The target is the flagellar transcriptional regulator FlhC from Gammaproteobacteria.

Target sequence: MRSNIFKPLPFLPVNHHLNRWAFGYYLVKRGFSNAIVQEETSFSYKQVRKVRSDLGVNERRGNCYGQDIMSSSDWIMYSMGVHVYCELCEKMTHIEAVVEAYDWLTRKTIAKSYDISGFYAACREISSGEAIFIECRHCYVEVFLGPGLRDKLVSRRCPACGHGDWEHPVSSRRIGHLASAKQVQQALF

Starting minibinder sequence: MKDVKKMSDEEILELLREAFLDFDGDFESIKKLYKALRNHPSEEVRKAAKRLYNFIKYLETEEKKK

Predicted complex (target, then binder):
């Protein structure tokens, strides 16, 4: 068992309204922001607030952006988590892949301050093509590069090896263990 | 360890992908795999092996710092 994926109530159809509520409670308990819970469940703000009241769980502040993982001391680890997310999307839904990849991360790291909602944002930005992976020319590790942040790359060193030589991204269908055809199509839209 | 000398480039690349996804903390297994592949005739295979090795080496180093 690799993660705590949401399991629908066993005696109800998957699309039953009680399963939608159960999913909402699950997402709030996992630490997702209101915006993400609403998008994934179609809940109103009042419904999300009810769920938080029932669980005694407050929302973390502010919007979360994938580029925030680039500011973390764990930039390389979260980049690898986004790679896992991309592989898992071949087998499961977007939200399931986010949860599985985040749990993969927490098993591998002394995991930190960056929350699951920021990781979700990075996964979505890669999936939509707004963000890309960029390869270090020295060690070939591929890290997350947020939307419109190419200029900031000039001043940054590879988090794995410390060199500042980055490969010009030719295509997200590049080799390695990731960068699926779906990501390239989404990036080009 | 599988005999990588008998495998096609595509089979080796898939092996490396599986090693990444299924990594369970066995750094020595990854190091052995890298040693077997670091002089492989295909540049694509050498890069993929080095990429995996450098990621895992980073994890090993970070665990020892804390």
């Amino acid at each position: 068992m690799r993660s705590n994926i949401f399991k629908p109530l066993p005696f109800l159809p998957v699309n039953h309204h009680l399963n939608r509520w159960a999913f909402g409670y699950y997402l709030v308990k996992r630490g997702f922001s209101n915006a993400i819970v609403q998008e994934e469940t179609s809940f109103s703000y009042k419904q999300v607030r009810k769920v938080r009241s029932d669980l005694g769980v407050n929302e973390r502040r502010g919007n979360c952006y994938g580029q925030d993982i680039m500011s973390s001391s764990d930039w390389i680890m979260y980049s690898m988590g986004v790679h896992v997310y991309c592989e898992l999307c071949e087998k499961m839904t977007h939200i399931e892949a986010v949860v599985e990849a985040y749990d993969w991360l927490t098993r591998k790291t002394i995991a930190k301050s960056y929350d699951i909602s920021g990781f979700y944002a990075a996964c979505r930005e890669i999936s939509s093509g707004e963000a890309i992976f960029i390869e270090c020319r020295h060690c070939y590790v591929e890290v997350f590069l947020g939307p419109g942040l190419r200029d900031k790359l000039v001043s940054r060193r590879c988090p794995a090896c410390g060199h500042g030589d980055w490969e010009h991204p030719v295509s997200s269908r590049r080799i390695g263990h990731l960068a699926s055809a779906k990501q390239v199509q989404q990036a080009l839209f | 360890m599988k005999d990588v000398k008998k495998m096609s480039d595509e089979e080796i690349l898939e092996l490396l992908r599986e090693a990444f996804l299924d990594f369970d903390g066995d750094f020595e297994s990854i190091k052995k795999l890298y040693k077997a592949l670091r002089n492989h005739p295909s540049e694509e295979v050498r890069k993929a092996a080095k990429r995996l090795y450098n990621f895992i080496k980073y994890l090993e180093t970070e665990e020892k710092k804390k």

Every structure and every effect on binding described here is a computed prediction, not a measurement.

Variant Y58E gives a loss in predicted affinity against the starting design, our first reference. On the binder's third helix, Tyr58 rests against the target's Ile76 and Met77. Glutamate keeps only the Ile76 contact, and a short, charged side chain probably covers this nonpolar patch poorly. Tyrosine stays.

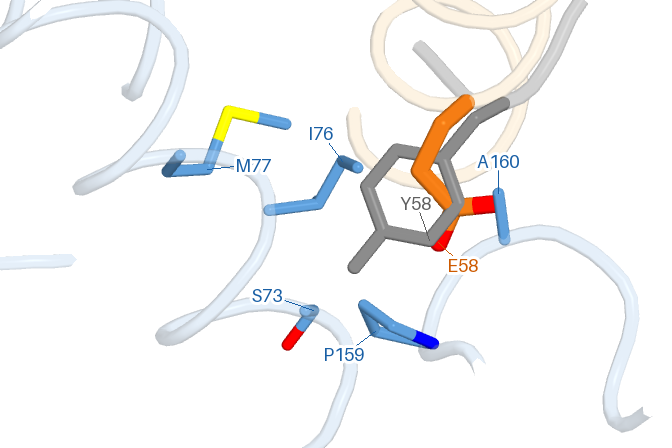
Y58E beside target Ile76 and Met77, with the old side chain in gray, the new one in orange and target residues in blue. The close-ups each come from a single predicted structure, whose polar contacts are dashed; the text follows the consensus of the predictions, so the two can differ.

For the E63N variant, predicted affinity rises sharply relative to the reference. Glu63, also on the third helix, only grazes target Lys108. Asparagine hydrogen-bonds to the backbone of target Lys108 and Ile110 and nestles against Ile110. Its neutral amide can both donate and accept hydrogen bonds, which likely suits this exposed backbone better than a carboxylate does. This variant becomes the reference.

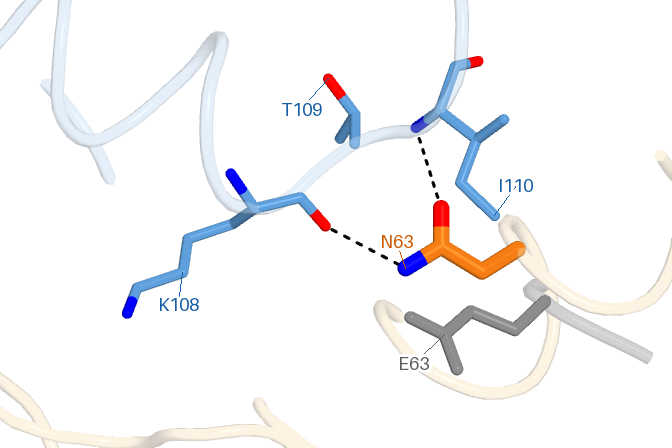
E63N beside target Lys108, Thr109 and Ile110.

The effect of Y58W is to reduce modelled target engagement. In the reference, binder Tyr58 touches target Ile76, Met77, Met80 and Ala160. Tryptophan keeps them all and adds Ser73, but binder Phe55 and Asn63 lose their packing against target Glu142 and Ile110, respectively. The larger ring may fit at its neighbours' expense, and the edit is dropped.

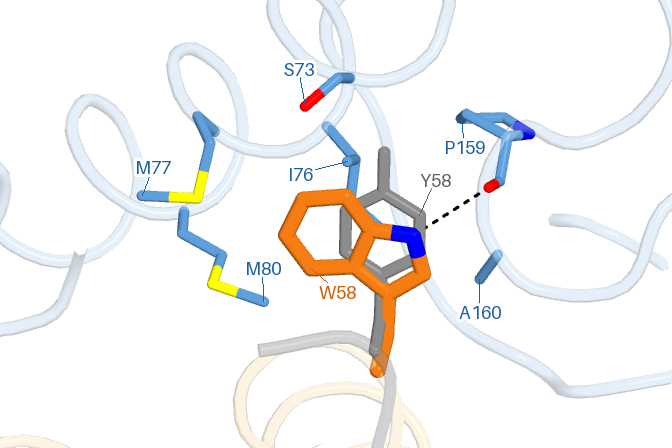
Y58W among target Ser73, Ile76, Met77, Met80 and Ala160.

Predicted affinity for the L16M/Y58M variant stays about the same. On the binder's first helix, Met16 reaches target Phe189, where leucine had no stable partner. Met58 holds target Ile76 and Ala160 but releases Met77 and Met80, which binder Glu62 and Leu59 pick up. These gains and losses may cancel, though the two edits cannot be judged separately. The reference is unchanged.

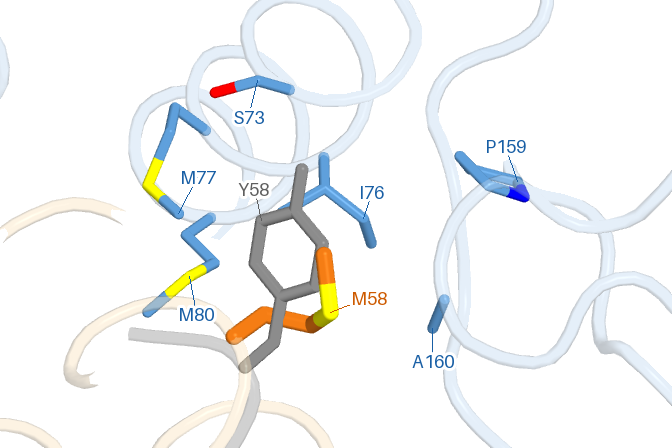
Y58M among target Ile76, Met77, Met80 and Ala160.

The L21W change seems to hurt predicted binding badly. Leu21, on the first helix, lies against target Val84 and Glu87 and makes a backbone hydrogen bond to Trp104. Tryptophan adds a contact with target Leu88 but loses that bond, while binder Arg17 and Phe55 each lose some packing. The site probably cannot take so much bulk without disturbing the fit, and leucine is kept.

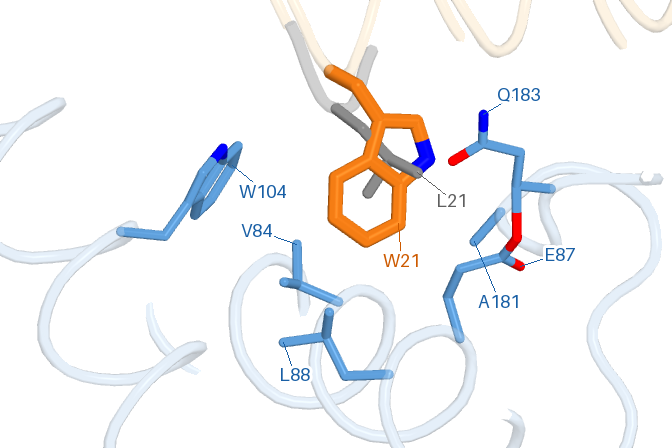
L21W near target Val84, Glu87, Leu88 and Trp104.

With R51A in place, the binder is predicted to bind less well. Arg51, on the third helix, forms salt bridges with target Glu135 and Glu142 and a hydrogen bond to the backbone of Tyr140. Alanine still touches Tyr140 but makes none of these polar links. They appear to outweigh any repulsion between Arg51 and the target's nearby Arg174, and the arginine remains.

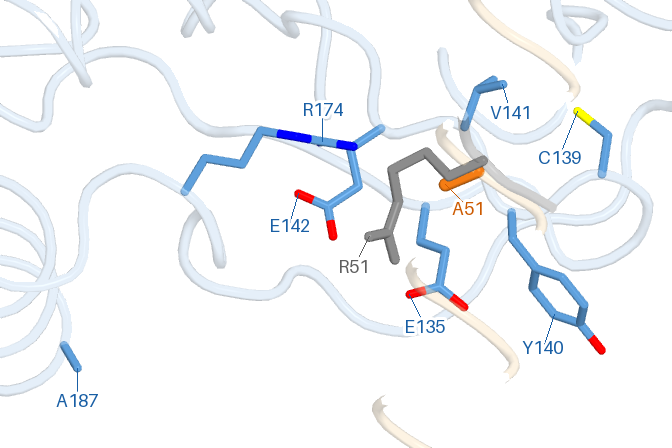
R51A near target Glu135, Tyr140, Glu142 and Arg174.

Variant R17Y/R51I gives a large loss in predicted affinity. In the reference, Arg17 on the first helix pairs with target Glu87, and Arg51 with target Glu135 and Glu142. The variant cannot be placed reliably on the target, so its contacts are unknown. Removing both positive charges is a plausible cause, but each edit's share is unclear. Neither is kept.

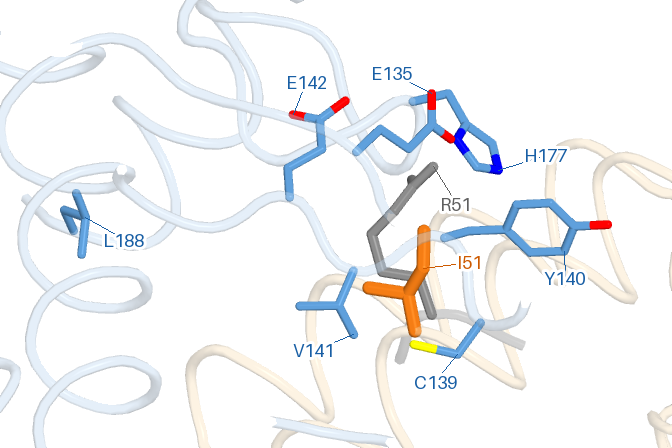
R51I near target Glu135, Tyr140 and Glu142.

For the F23Y/K66Q variant, computed affinity rises. Both positions lie in binder loops. Tyr23 keeps the backbone hydrogen bond that phenylalanine made to target Lys108. Lys66 sat close to the like charge of target Lys112, whereas neutral Gln66 leans on target Ile110. Relief of repulsion is a reasonable explanation, but neither edit is tested alone. Both enter the reference.

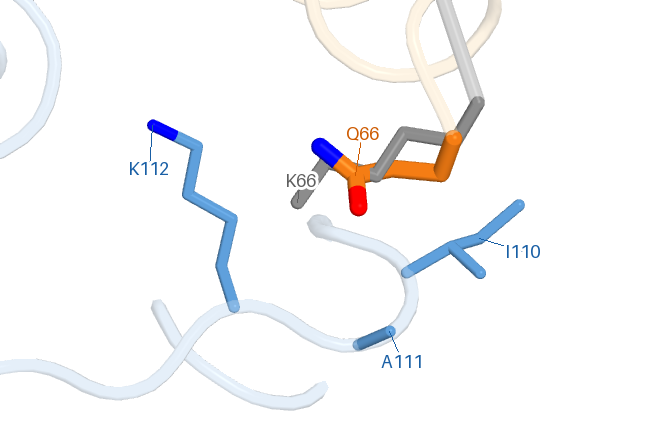
K66Q beside target Ile110, Ala111 and Lys112.

Modelled target engagement is greatly reduced by L59E. Leu59, on the third helix, contacts target Met77 and Lys108. Glutamate keeps both contacts and even forms a salt bridge with Lys108, yet target Ile110 loses its hydrogen bond with binder Asn63 and its contact with Gln66. The new ion pair probably fails to repay these losses and the cost of placing a charge beside methionine. The reference stands.

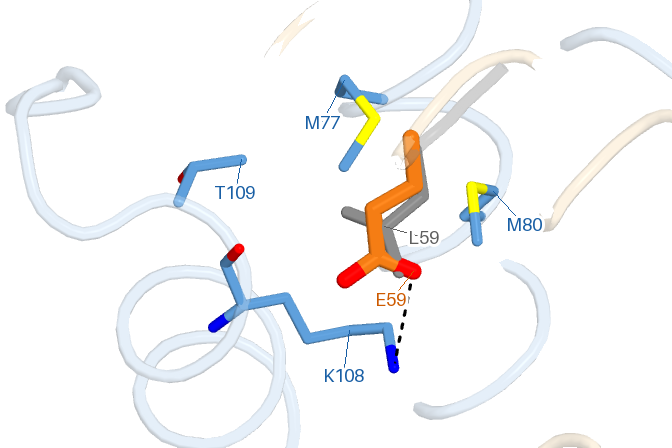
L59E among target Met77, Met80 and Lys108.

Predicted affinity for the Y58V variant goes down. Valine retains target Ile76 and Ala160 but loses Met77, and the binder shifts on the target. Binder Asn63 gives up its hydrogen bond to target Ile110, and Gln66 moves from Ile110 to Ala111. Tyrosine's longer reach may help seat the helix, and it is retained.

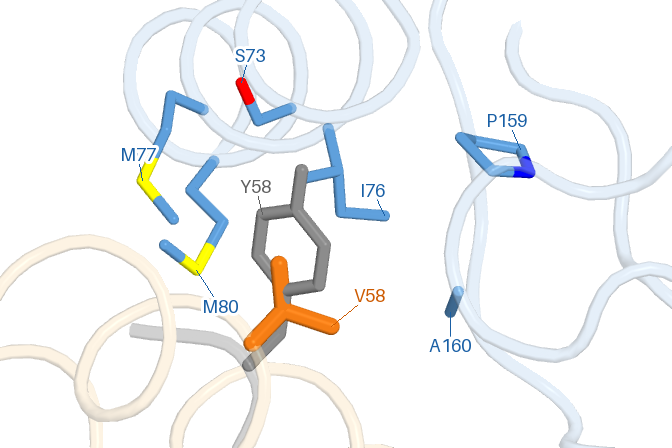
Y58V near target Ile76, Met77 and Ala160.

The N63L change appears to weaken predicted binding. Leucine touches target Thr109, but its side chain cannot reproduce asparagine's hydrogen bonds to the backbone of Lys108 and Ile110. This supports the idea that the position benefits from polar bonding, beyond simply being uncharged. Asn63 stays.

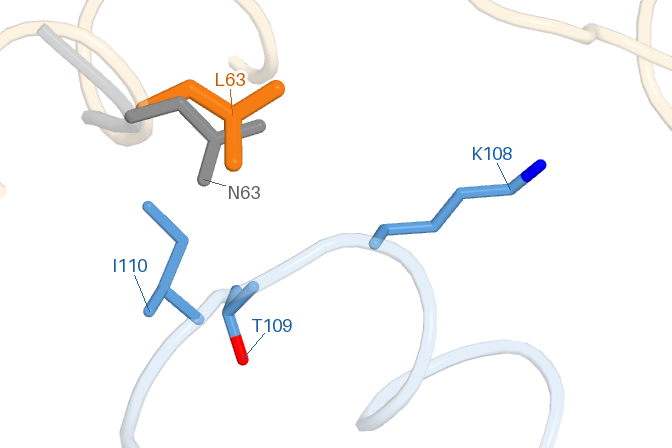
N63L beside target Lys108, Thr109 and Ile110.

With L59I in place, the binder is expected to bind better. Isoleucine preserves leucine's contacts with target Met77 and Lys108 and adds Met80. The two side chains are equal in size, so branching closer to the backbone probably gives a closer fit against the methionines. The edit joins the reference.

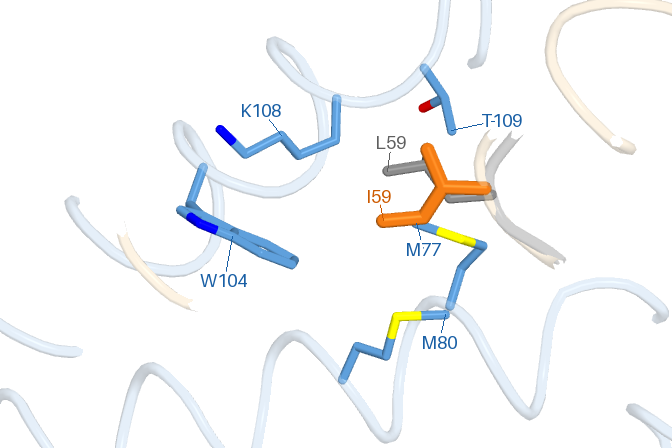
L59I among target Met77, Met80 and Lys108.

Variant F20K/Y58F brings a large loss in predicted affinity. Phe20, on the first helix, sits against target Met80, Val84 and Trp104. Lysine leaves this nonpolar cluster to pair with target Glu87, while binder Arg17 switches from Glu87 to Glu90. Phe58 keeps target Ile76 and Met77 and gains Ser73, but loses Met80 and Ala160. Losing the ring at position 20 may be costly, though the paired edits prevent a firm attribution. Both are discarded.

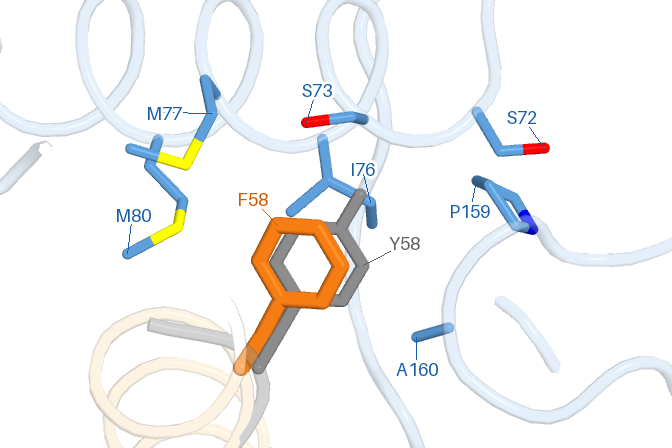
Y58F among target Ser73, Ile76, Met77, Met80 and Ala160.

For the I59Y variant, modelled affinity falls steeply. Tyrosine still meets target Met77 and Met80 but loses Lys108. Binder Tyr23 and Asn63 also lose their hydrogen bonds to that lysine, as the binder's loop forms new backbone bonds from Tyr23 to target Arg107 and from Asp24 to Lys108. The ring seems too large to preserve the original arrangement, and Ile59 remains.

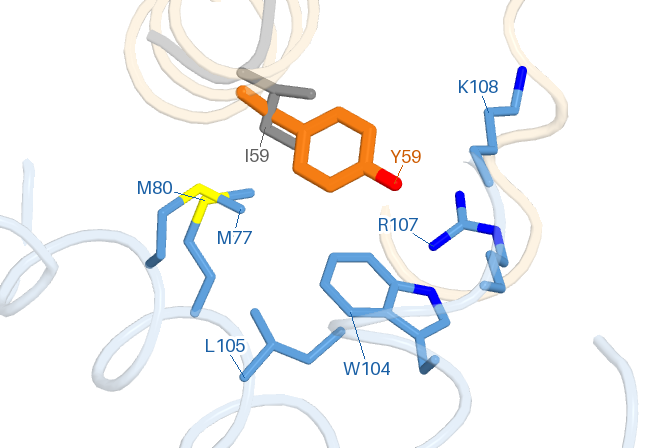
I59Y among target Met77, Met80, Arg107 and Lys108.

The effect of L21V/N63M is weaker computed engagement. Val21 keeps leucine's contacts with target Val84, Glu87 and Trp104. Met63 touches target Met77 in place of asparagine's bonds to Lys108 and Ile110. Binder Lys50 also loses a hydrogen bond to target His138, and Glu62 a salt bridge with target Lys112. The result echoes N63L, although a cost from valine cannot be excluded. Neither edit is carried forward.

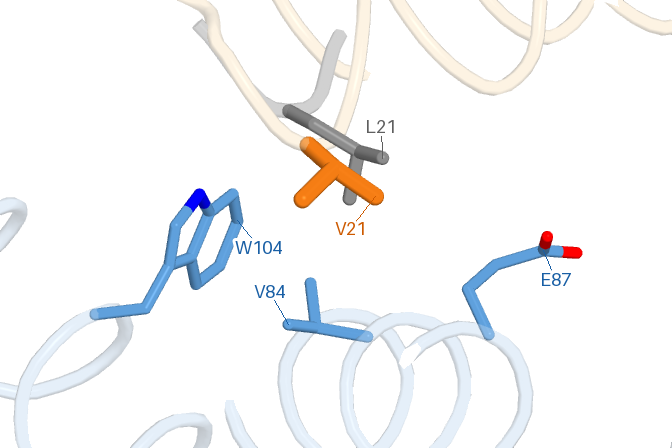
L21V near target Val84, Glu87 and Trp104.

Predicted affinity for the D22N variant is essentially level with the reference. Neither aspartate nor asparagine makes a lasting target contact from this first-helix position. Binder Leu16, Arg17 and Phe20 gain contacts with target Phe189, without evident benefit. The edit is not adopted.

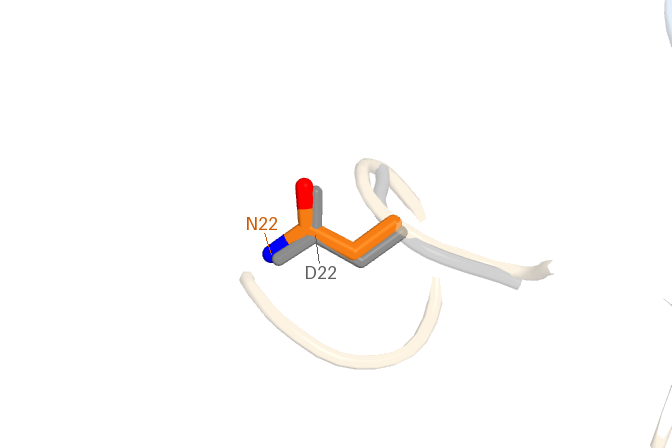
D22N, with no target residue close enough to be drawn.

The best design overall carries F23Y/L59I/E63N/K66Q. Its interface is modelled with confidence, and it is predicted to bind far better than the starting design.

Final sequence: MKDVKKMSDEEILELLREAFLDYDGDFESIKKLYKALRNHPSEEVRKAAKRLYNFIKYIETENKKQ

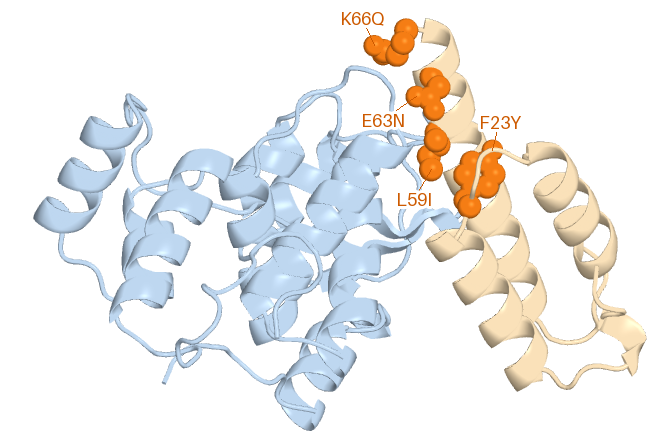
The final complex, with the target in pale blue, the binder in pale orange and side chains that differ from the start as orange spheres.

Against FlhC, the predictions favor a closely fitted nonpolar core. Binder Phe20, Leu21, Phe55, Tyr58 and Ile59 together cover target Ile76, Met77, Met80, Val84 and Trp104. Leucine is preferred to tryptophan at 21, isoleucine is the best residue tried at 59, and no single replacement matches tyrosine at 58. The case for Phe20 rests on its contacts and a paired edit, and that for Phe55 on contacts alone.

Around this core, they favor specific polar partners: arginine at 51 for target Glu135 and Glu142, probably arginine at 17 for target Glu87, and asparagine at 63 for the backbone of target Lys108 and Ile110. Binder Tyr23 and a neutral Gln66 are favored as a pair. The predictions argue against extra bulk at 21, 58 or 59, against charge in the core, and against nonpolar replacements at 51 or 63, even when such an edit makes a new contact of its own.